# Shaping a minibinder against ATP synthase subunit delta

The target is the delta subunit of ATP synthase from Pseudomonadota, which helps link the enzyme's catalytic head to its peripheral stalk. The site is a largely hydrophobic groove, with strands for a floor and a helix along each side.

Target sequence: MSNATSATSAVADRYASALFDLADNARALDQVAQDLATIRKLIAESKDLARLIASPIIGRAAQTKGLLAVLDAVGIQGLTRNFVGTVAANGRARDLPGMAKAFLAELARRRGETTATVTTAIPLTEAQLQQLTDTLRGVLGGAKVSVDAQVDPDILGGLVVKVGSRLFDSSIRSKLQRLQLAMKGVA

The starting binder has 63 residues in three helices: NEYTDEEILDFQILFAIIYIFDEELFEEFMESADVNDPEKFRKQFKKTFKLFMRREKLKNALQ

Backbone model:
Amino acid sequence: MSNATSATSAVADRYASALFDLADNARALDQVAQDLATIRKLIAESKDLARLIASPIIGRAAQTKGLLAVLDAVGIQGLTRNFVGTVAANGRARDLPGMAKAFLAELARRRGETTATVTTAIPLTEAQLQQLTDTLRGVLGGAKVSVDAQVDPDILGGLVVKVGSRLFDSSIRSKLQRLQLAMKGVA
Amino acid sequence: NEYTDEEILDFQILFAIIYIFDEELFEEFMESADVNDPEKFRKQFKKTFKLFMRREKLKNALQ
Repeated sequence: MSNATSATSAVADRYASALFDLADNARALDQVAQDLATIRKLIAESKDLARLIASPIIGRAAQTKGLLAVLDAVGIQGLTRNFVGTVAANGRARDLPGMAKAFLAELARRRGETTATVTTAIPLTEAQLQQLTDTLRGVLGGAKVSVDAQVDPDILGGLVVKVGSRLFDSSIRSKLQRLQLAMKGVA
Repeated sequence: NEYTDEEILDFQILFAIIYIFDEELFEEFMESADVNDPEKFRKQFKKTFKLFMRREKLKNALQ
């Protein structure tokens, strides 16, 4: 189990690094980053797309054709499209989300962006995400901030926040949960 | 009380940020705030959040 996880991570890093070099040389880093963010969003929102990339039953050719059709429908062209096609043709479609994540993390690191991860039980609205991003930019002295919002309906305490190397520790989690209960009127 | 689910999540996120960057200010707010009076709670939070952002701006300027 740990070997499979390590191998998947290493594959994602290798593909993301290659894409990063190609995108950098082509002066297309921002376009590729935007395209990959769109692809991540589509995968998160569509059960059919998630199944297309992860299913062991769907053949490589069908995965490739299906992925490229989706990219064409949303207007993703050029280097990103060619990359996704190559990934799928090599039988690595299931690793595409990890590749996108690795690329975006490397870009943030190269640009000095602080990464924040926020895990909530309910999806953040666009307004909430924007407010969170603006608040963090203000706190970090105008530094660029990359926010990775995740949903986990099963989290205890309803919220996990990490900003750079700073972690939401366990001593605050119970305080926030008690606050939530008080706001809901359980008292 | 009169808090919506969206508002509760907003408060939780912002409190987590305040705690991470200024635990002392978080604790002061939690000791003085009255969550059972939503209008007063919102006013107290607004003042505290404004102070928090000002303090963080000053910390960054002194670096």

Below, residues numbered above 100 belong to the target and the rest to the binder. Every structure and outcome here is predicted, and none rests on a binding measurement. Each design is made from, and compared with, the best one so far, called the template.

## The N-terminal loop and first helix

Binder loop residue E2 has no lasting contact with the target. What does E2->S do?

Predicted affinity is about the same. Serine reaches A187 at the target's tip, probably too peripheral a contact to matter much.

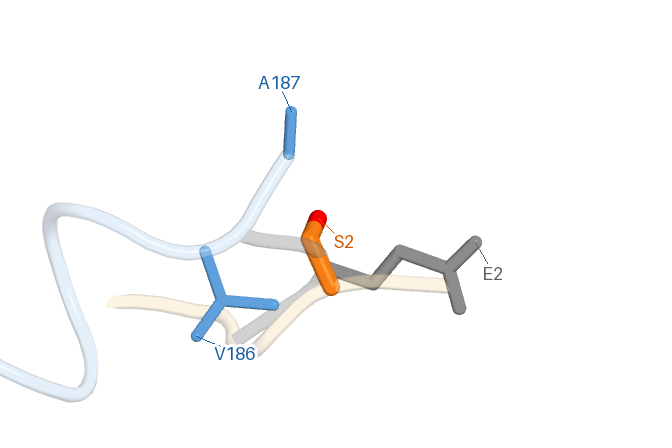
E2->S near target V186 and A187, with the old side chain gray, the new one orange and target residues blue. In every panel, a dashed line is a polar contact in that particular model; some don't hold up in repeat predictions, and the text doesn't count them.

In the first helix, D10 hydrogen-bonds to Q128, and A16 rests against V161 and F168. How do D10->F and A16->M fare together?

The design ranks level with the template. Phenylalanine trades the hydrogen bond for contact with Q128 and Q131, while methionine keeps alanine's partners and adds L159 and L176. The floor seems to have room for a flexible nonpolar chain, though the mutations could offset each other.

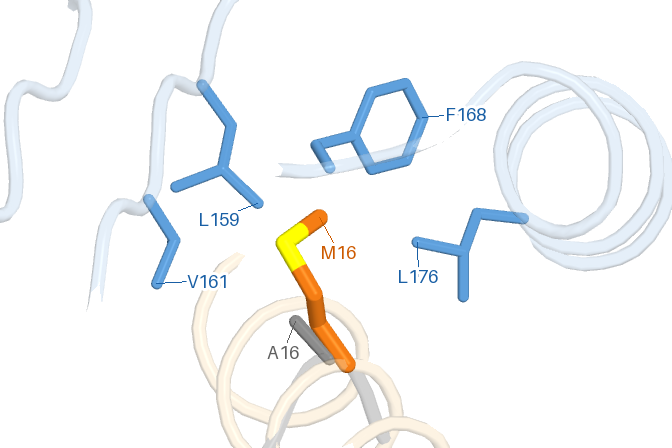
A16->M among target L159, V161, F168 and L176.

What if D10->L alone removes the side chain that bonds to Q128?

The ranking hardly moves. Leucine lies against Q131, suggesting that the aspartate's bond is dispensable or that nonpolar contact makes up for it.

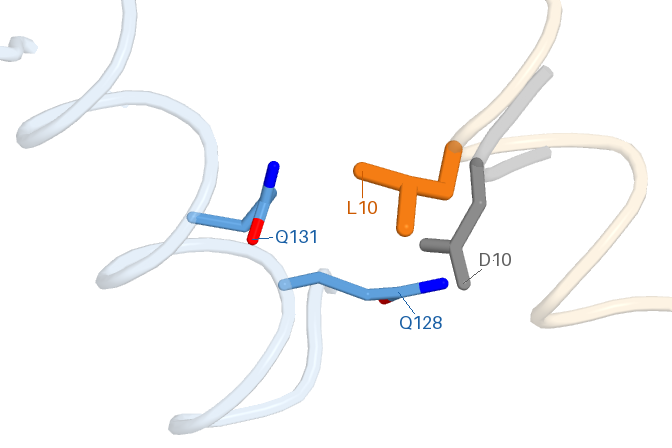
D10->L beside target Q128 and Q131.

Binder L9 touches L124 in a target loop. Does shortening it with L9->V matter?

There is no clear predicted change. Valine meets Q128 instead, so this edge of the groove apparently accepts either aliphatic side chain.

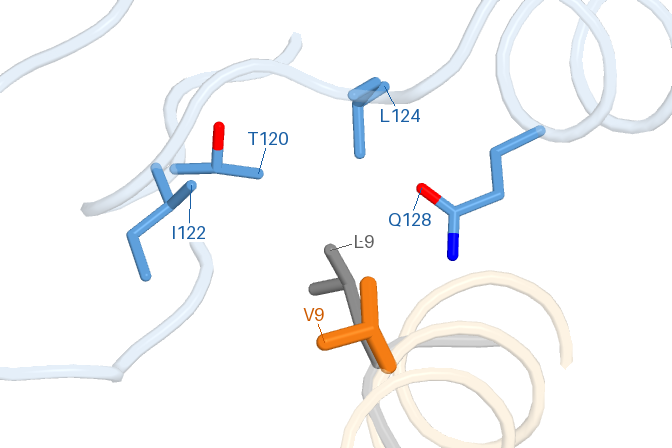
L9->V with target T120, I122, L124 and Q128.

A16 faces V161 and F168 on the groove floor. What follows from A16->D?

Predicted affinity is lower. No reliable bound structure emerges, so new contacts are unknown. A likely cause is the cost of stripping water from a carboxylate among nonpolar residues. Size is a poorer explanation, since the design carrying methionine here holds its rank.

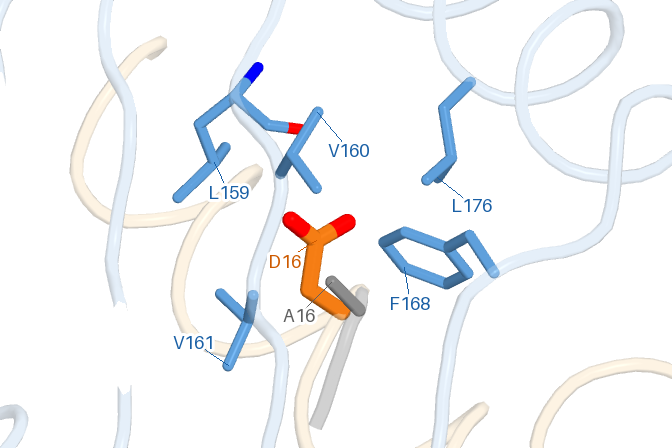
A16->D with target L159, V160, V161, F168 and L176.

In the binder's opening loop, Y3 leans on M183. How does Y3->M compare?

The two rank about equally. Methionine also touches M183, which suggests that this contact needs no aromatic ring. Binder D5 gains a salt bridge with K184, while N1 loses its hydrogen bond to the A182 backbone.

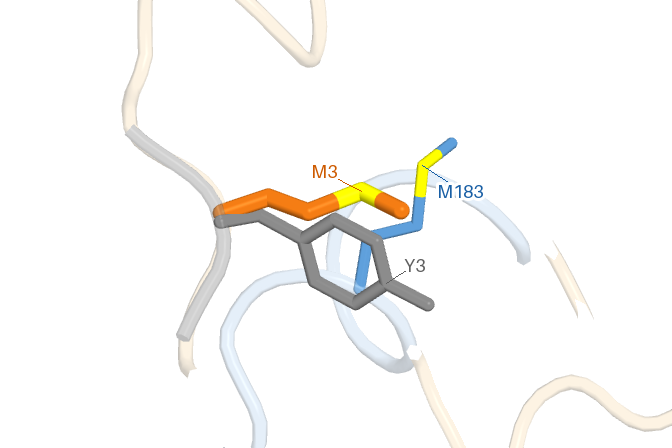
Y3->M next to target M183.

D10->Y puts a large ring in place of the aspartate bonded to Q128. What is the result?

It performs much like the template in silico. Tyrosine lies along Q128 and Q131, as phenylalanine does, and this polar rim seems to accept bulk without rewarding it.

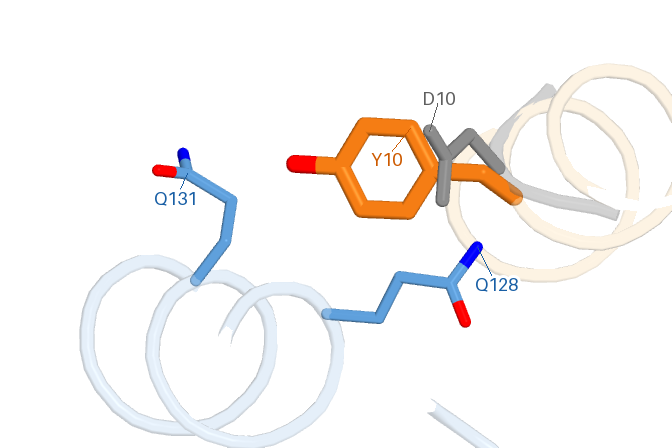
D10->Y alongside target Q128 and Q131.

## The groove's wall and floor

F26, in the binder's second helix, contacts I172 and L176. What does adding a hydroxyl through F26->Y do?

Predicted affinity is essentially unchanged. The ring keeps I172 and exchanges L176 for K175, plausibly an even trade along the same target helix.

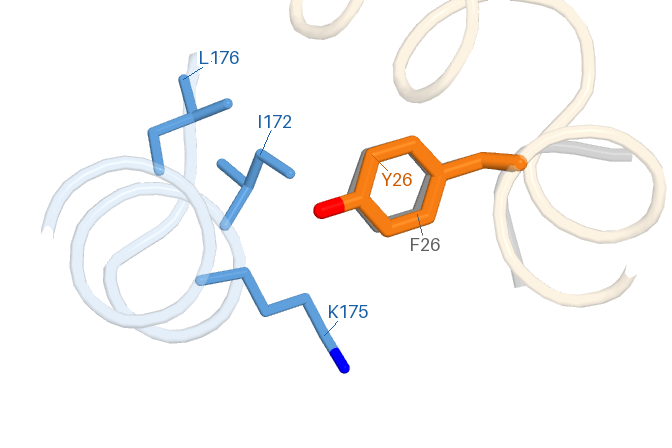
F26->Y with target I172, K175 and L176.

Near the end of the first helix, I20 touches V161 and R166. Does its isomer, introduced by I20->L, behave differently?

It brings a predicted gain, and this design becomes the template. Leucine keeps both partners and also reaches L167 and F168, although binder Y19 loses its hold on D169. Branching farther from the backbone probably fits this hollow better, and leucine also tends to favor helices.

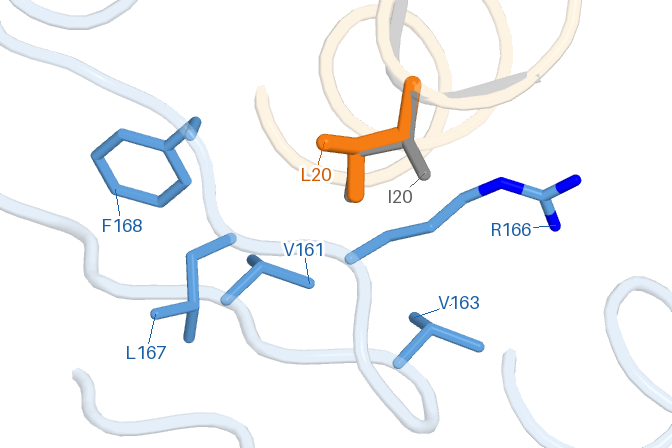
I20->L among target V161, V163, R166, L167 and F168.

## The rim around Q128

At the start of the first helix, E6 hydrogen-bonds to Q128 through its backbone. What comes of E6->T?

The design ranks alongside the template. Threonine preserves the bond, as might be expected of an interaction made by the main chain.

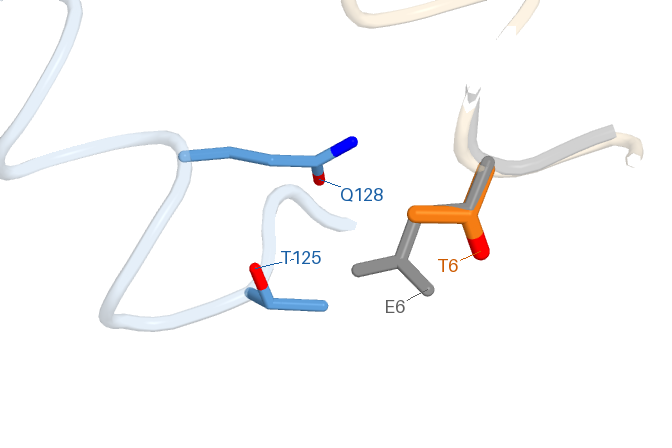
E6->T near target T125 and Q128.

Suppose E2->S, at the loop position lacking a steady partner, is combined with E6->Q, where the backbone bonds to Q128. How does the pair do?

It outperforms the template in silico, and both mutations are carried forward. S2 only grazes V186, while Q6 adds a side-chain hydrogen bond to Q128. Binder L9 gains T120 and I122, and D10 loses its bond to Q128. The new contacts or the reduced negative charge may help, but neither mutation can take sole credit.

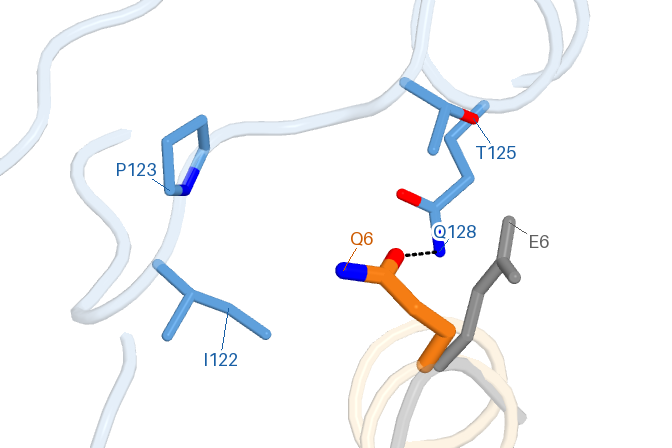
E6->Q with target I122, P123, T125 and Q128.

Q6 now holds Q128 by both backbone and side chain. What happens when Q6->E restores glutamate, with S2 left in place?

Predicted affinity stays about level, and the template keeps Q6. Glutamate only brushes T125 and Q128, but D10 recovers its bond to Q128, perhaps in compensation. The glutamine's bond alone therefore seems insufficient to explain the pair's gain.

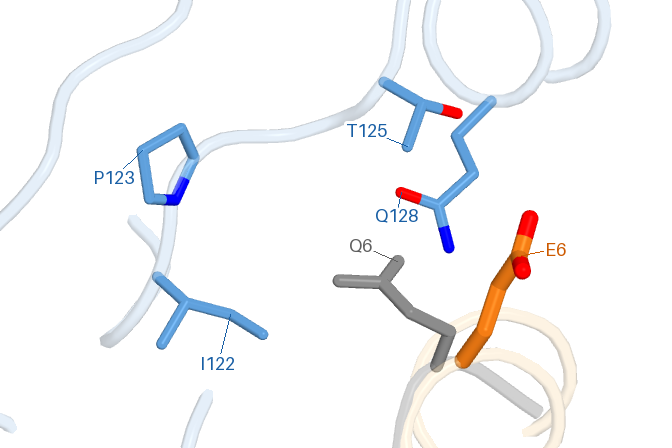
Q6->E with target I122, P123, T125 and Q128.

In the template, D10 makes only glancing contact with Q128 and Q131. Where does D10->T rank?

It ranks better, and T10 joins the template. Threonine hydrogen-bonds to Q128, and binder L14 regains contact with T135. A small, neutral polar group may suit this rim better than a charged or bulky one, although the bulky replacements were tested on an earlier template.

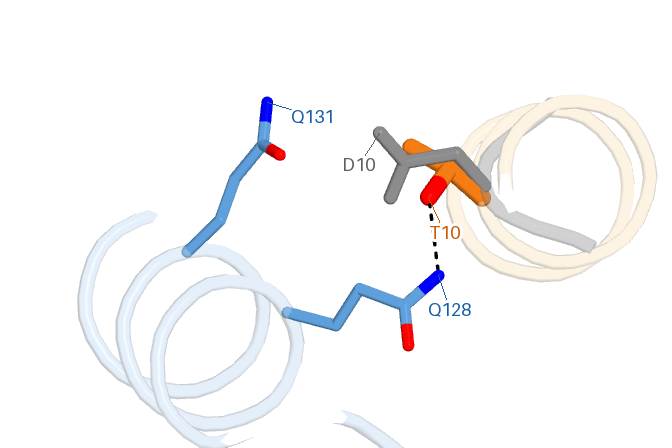
D10->T beside target Q128 and Q131.

## Along the target's flanking helices

N36, in the loop between the binder's second and third helices, just skims V186. What is the effect of N36->E?

The predicted loss is large, and the binder cannot be placed on the target with confidence. The slight original contact does not explain this. Asparagine often shapes turns or caps helices, so the mutation may disturb the binder's own fold.

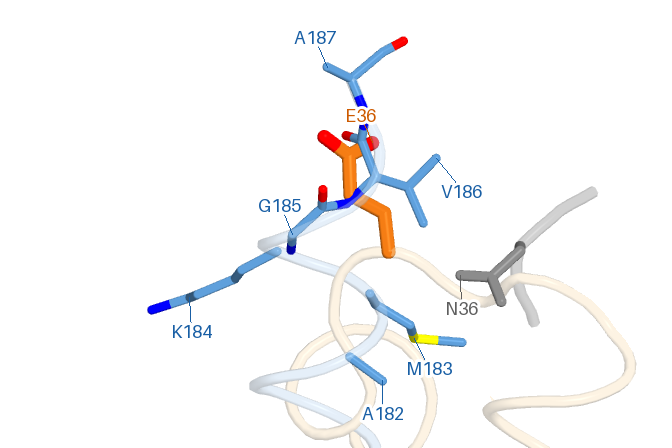
N36->E laid onto the earlier design's pose, near target residues A182 through A187.

From the first helix, I17 nestles against L132, T135 and L136. How does I17->Y fare?

Predicted affinity is far lower. There is no trustworthy model of the complex to inspect, but a long, rigid ring with a polar tip probably fits poorly into this nonpolar pocket.

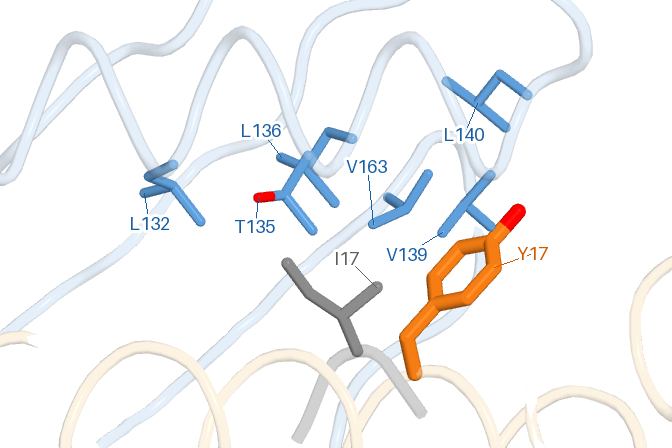
I17->Y among target L132, T135, L136, V139, L140 and V163.

On the same binder helix, F15 touches L179 across the groove in the current template. What does F15->L bring?

The design ranks better and becomes the template. Leucine contacts L176 instead, while binder Q6, I13 and Y19 gain contacts with Q128, V118 and F168, respectively. The smaller side chain may let the whole helix settle more snugly.

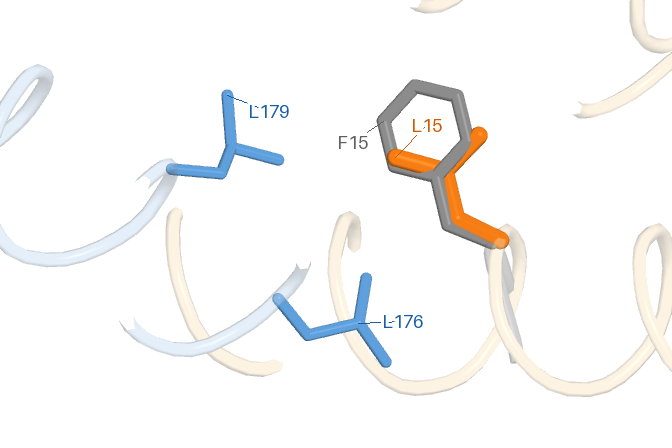
F15->L by target L176 and L179.

In the third helix, F41 meets L179 and M183, and F49 meets T135. What do F41->W and F49->Y achieve together?

The ranking is little changed, so neither is kept. Tryptophan retains the same partners and tyrosine adds a hydrogen bond to T135, while the Q6–Q128 and V35–L179 packing contacts drop away. These shifts may cancel out.

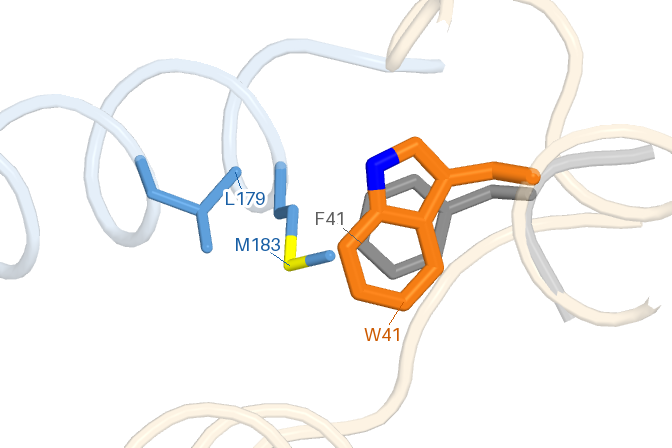
F41->W against target L179 and M183.

## The interface as a whole

The best design carries E2->S, E6->Q, D10->T, F15->L and I20->L. It ranks far better than the start, and its interface is predicted with confidence.

Its sequence: NSYTDQEILTFQILLAIIYLFDEELFEEFMESADVNDPEKFRKQFKKTFKLFMRREKLKNALQ

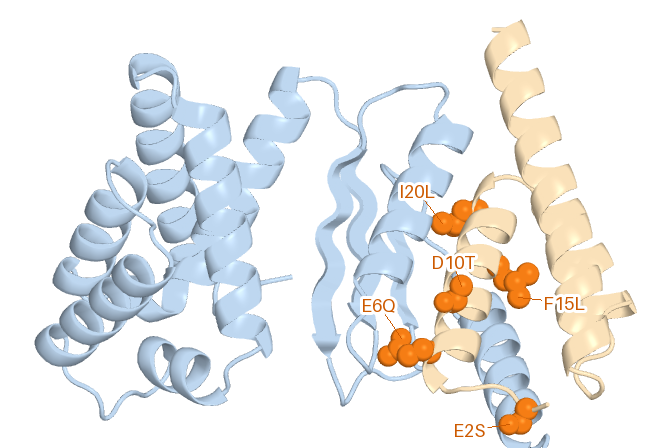
The final complex, with the target pale blue, the binder pale orange and side chains that differ from the start as orange spheres.

The predictions favor a helix that lays a nonpolar face in the groove. Binder I13 and I17 cover the area around L132, A16 and L20 meet the floor at F168, and F21 reaches V139 and L140. Shape seems to count for more than bulk, with leucine preferred over phenylalanine at position 15 and over isoleucine at 20. Binder I8, F11, F26, M30, V35 and F41 line the target helix from I172 to M183, while F49, F52 and M53 cover T135 and V139 opposite.

At the rim, the models favor neutral hydrogen-bonding partners for Q128: threonine at position 10 and, less certainly, glutamine at 6 together with serine at 2. Larger side chains at 10, 26 and 41 bring no predicted benefit in the designs tested. The changes the predictions argue against are a buried charge at 16, a bulky polar ring at 17 and glutamate in place of the loop asparagine at 36.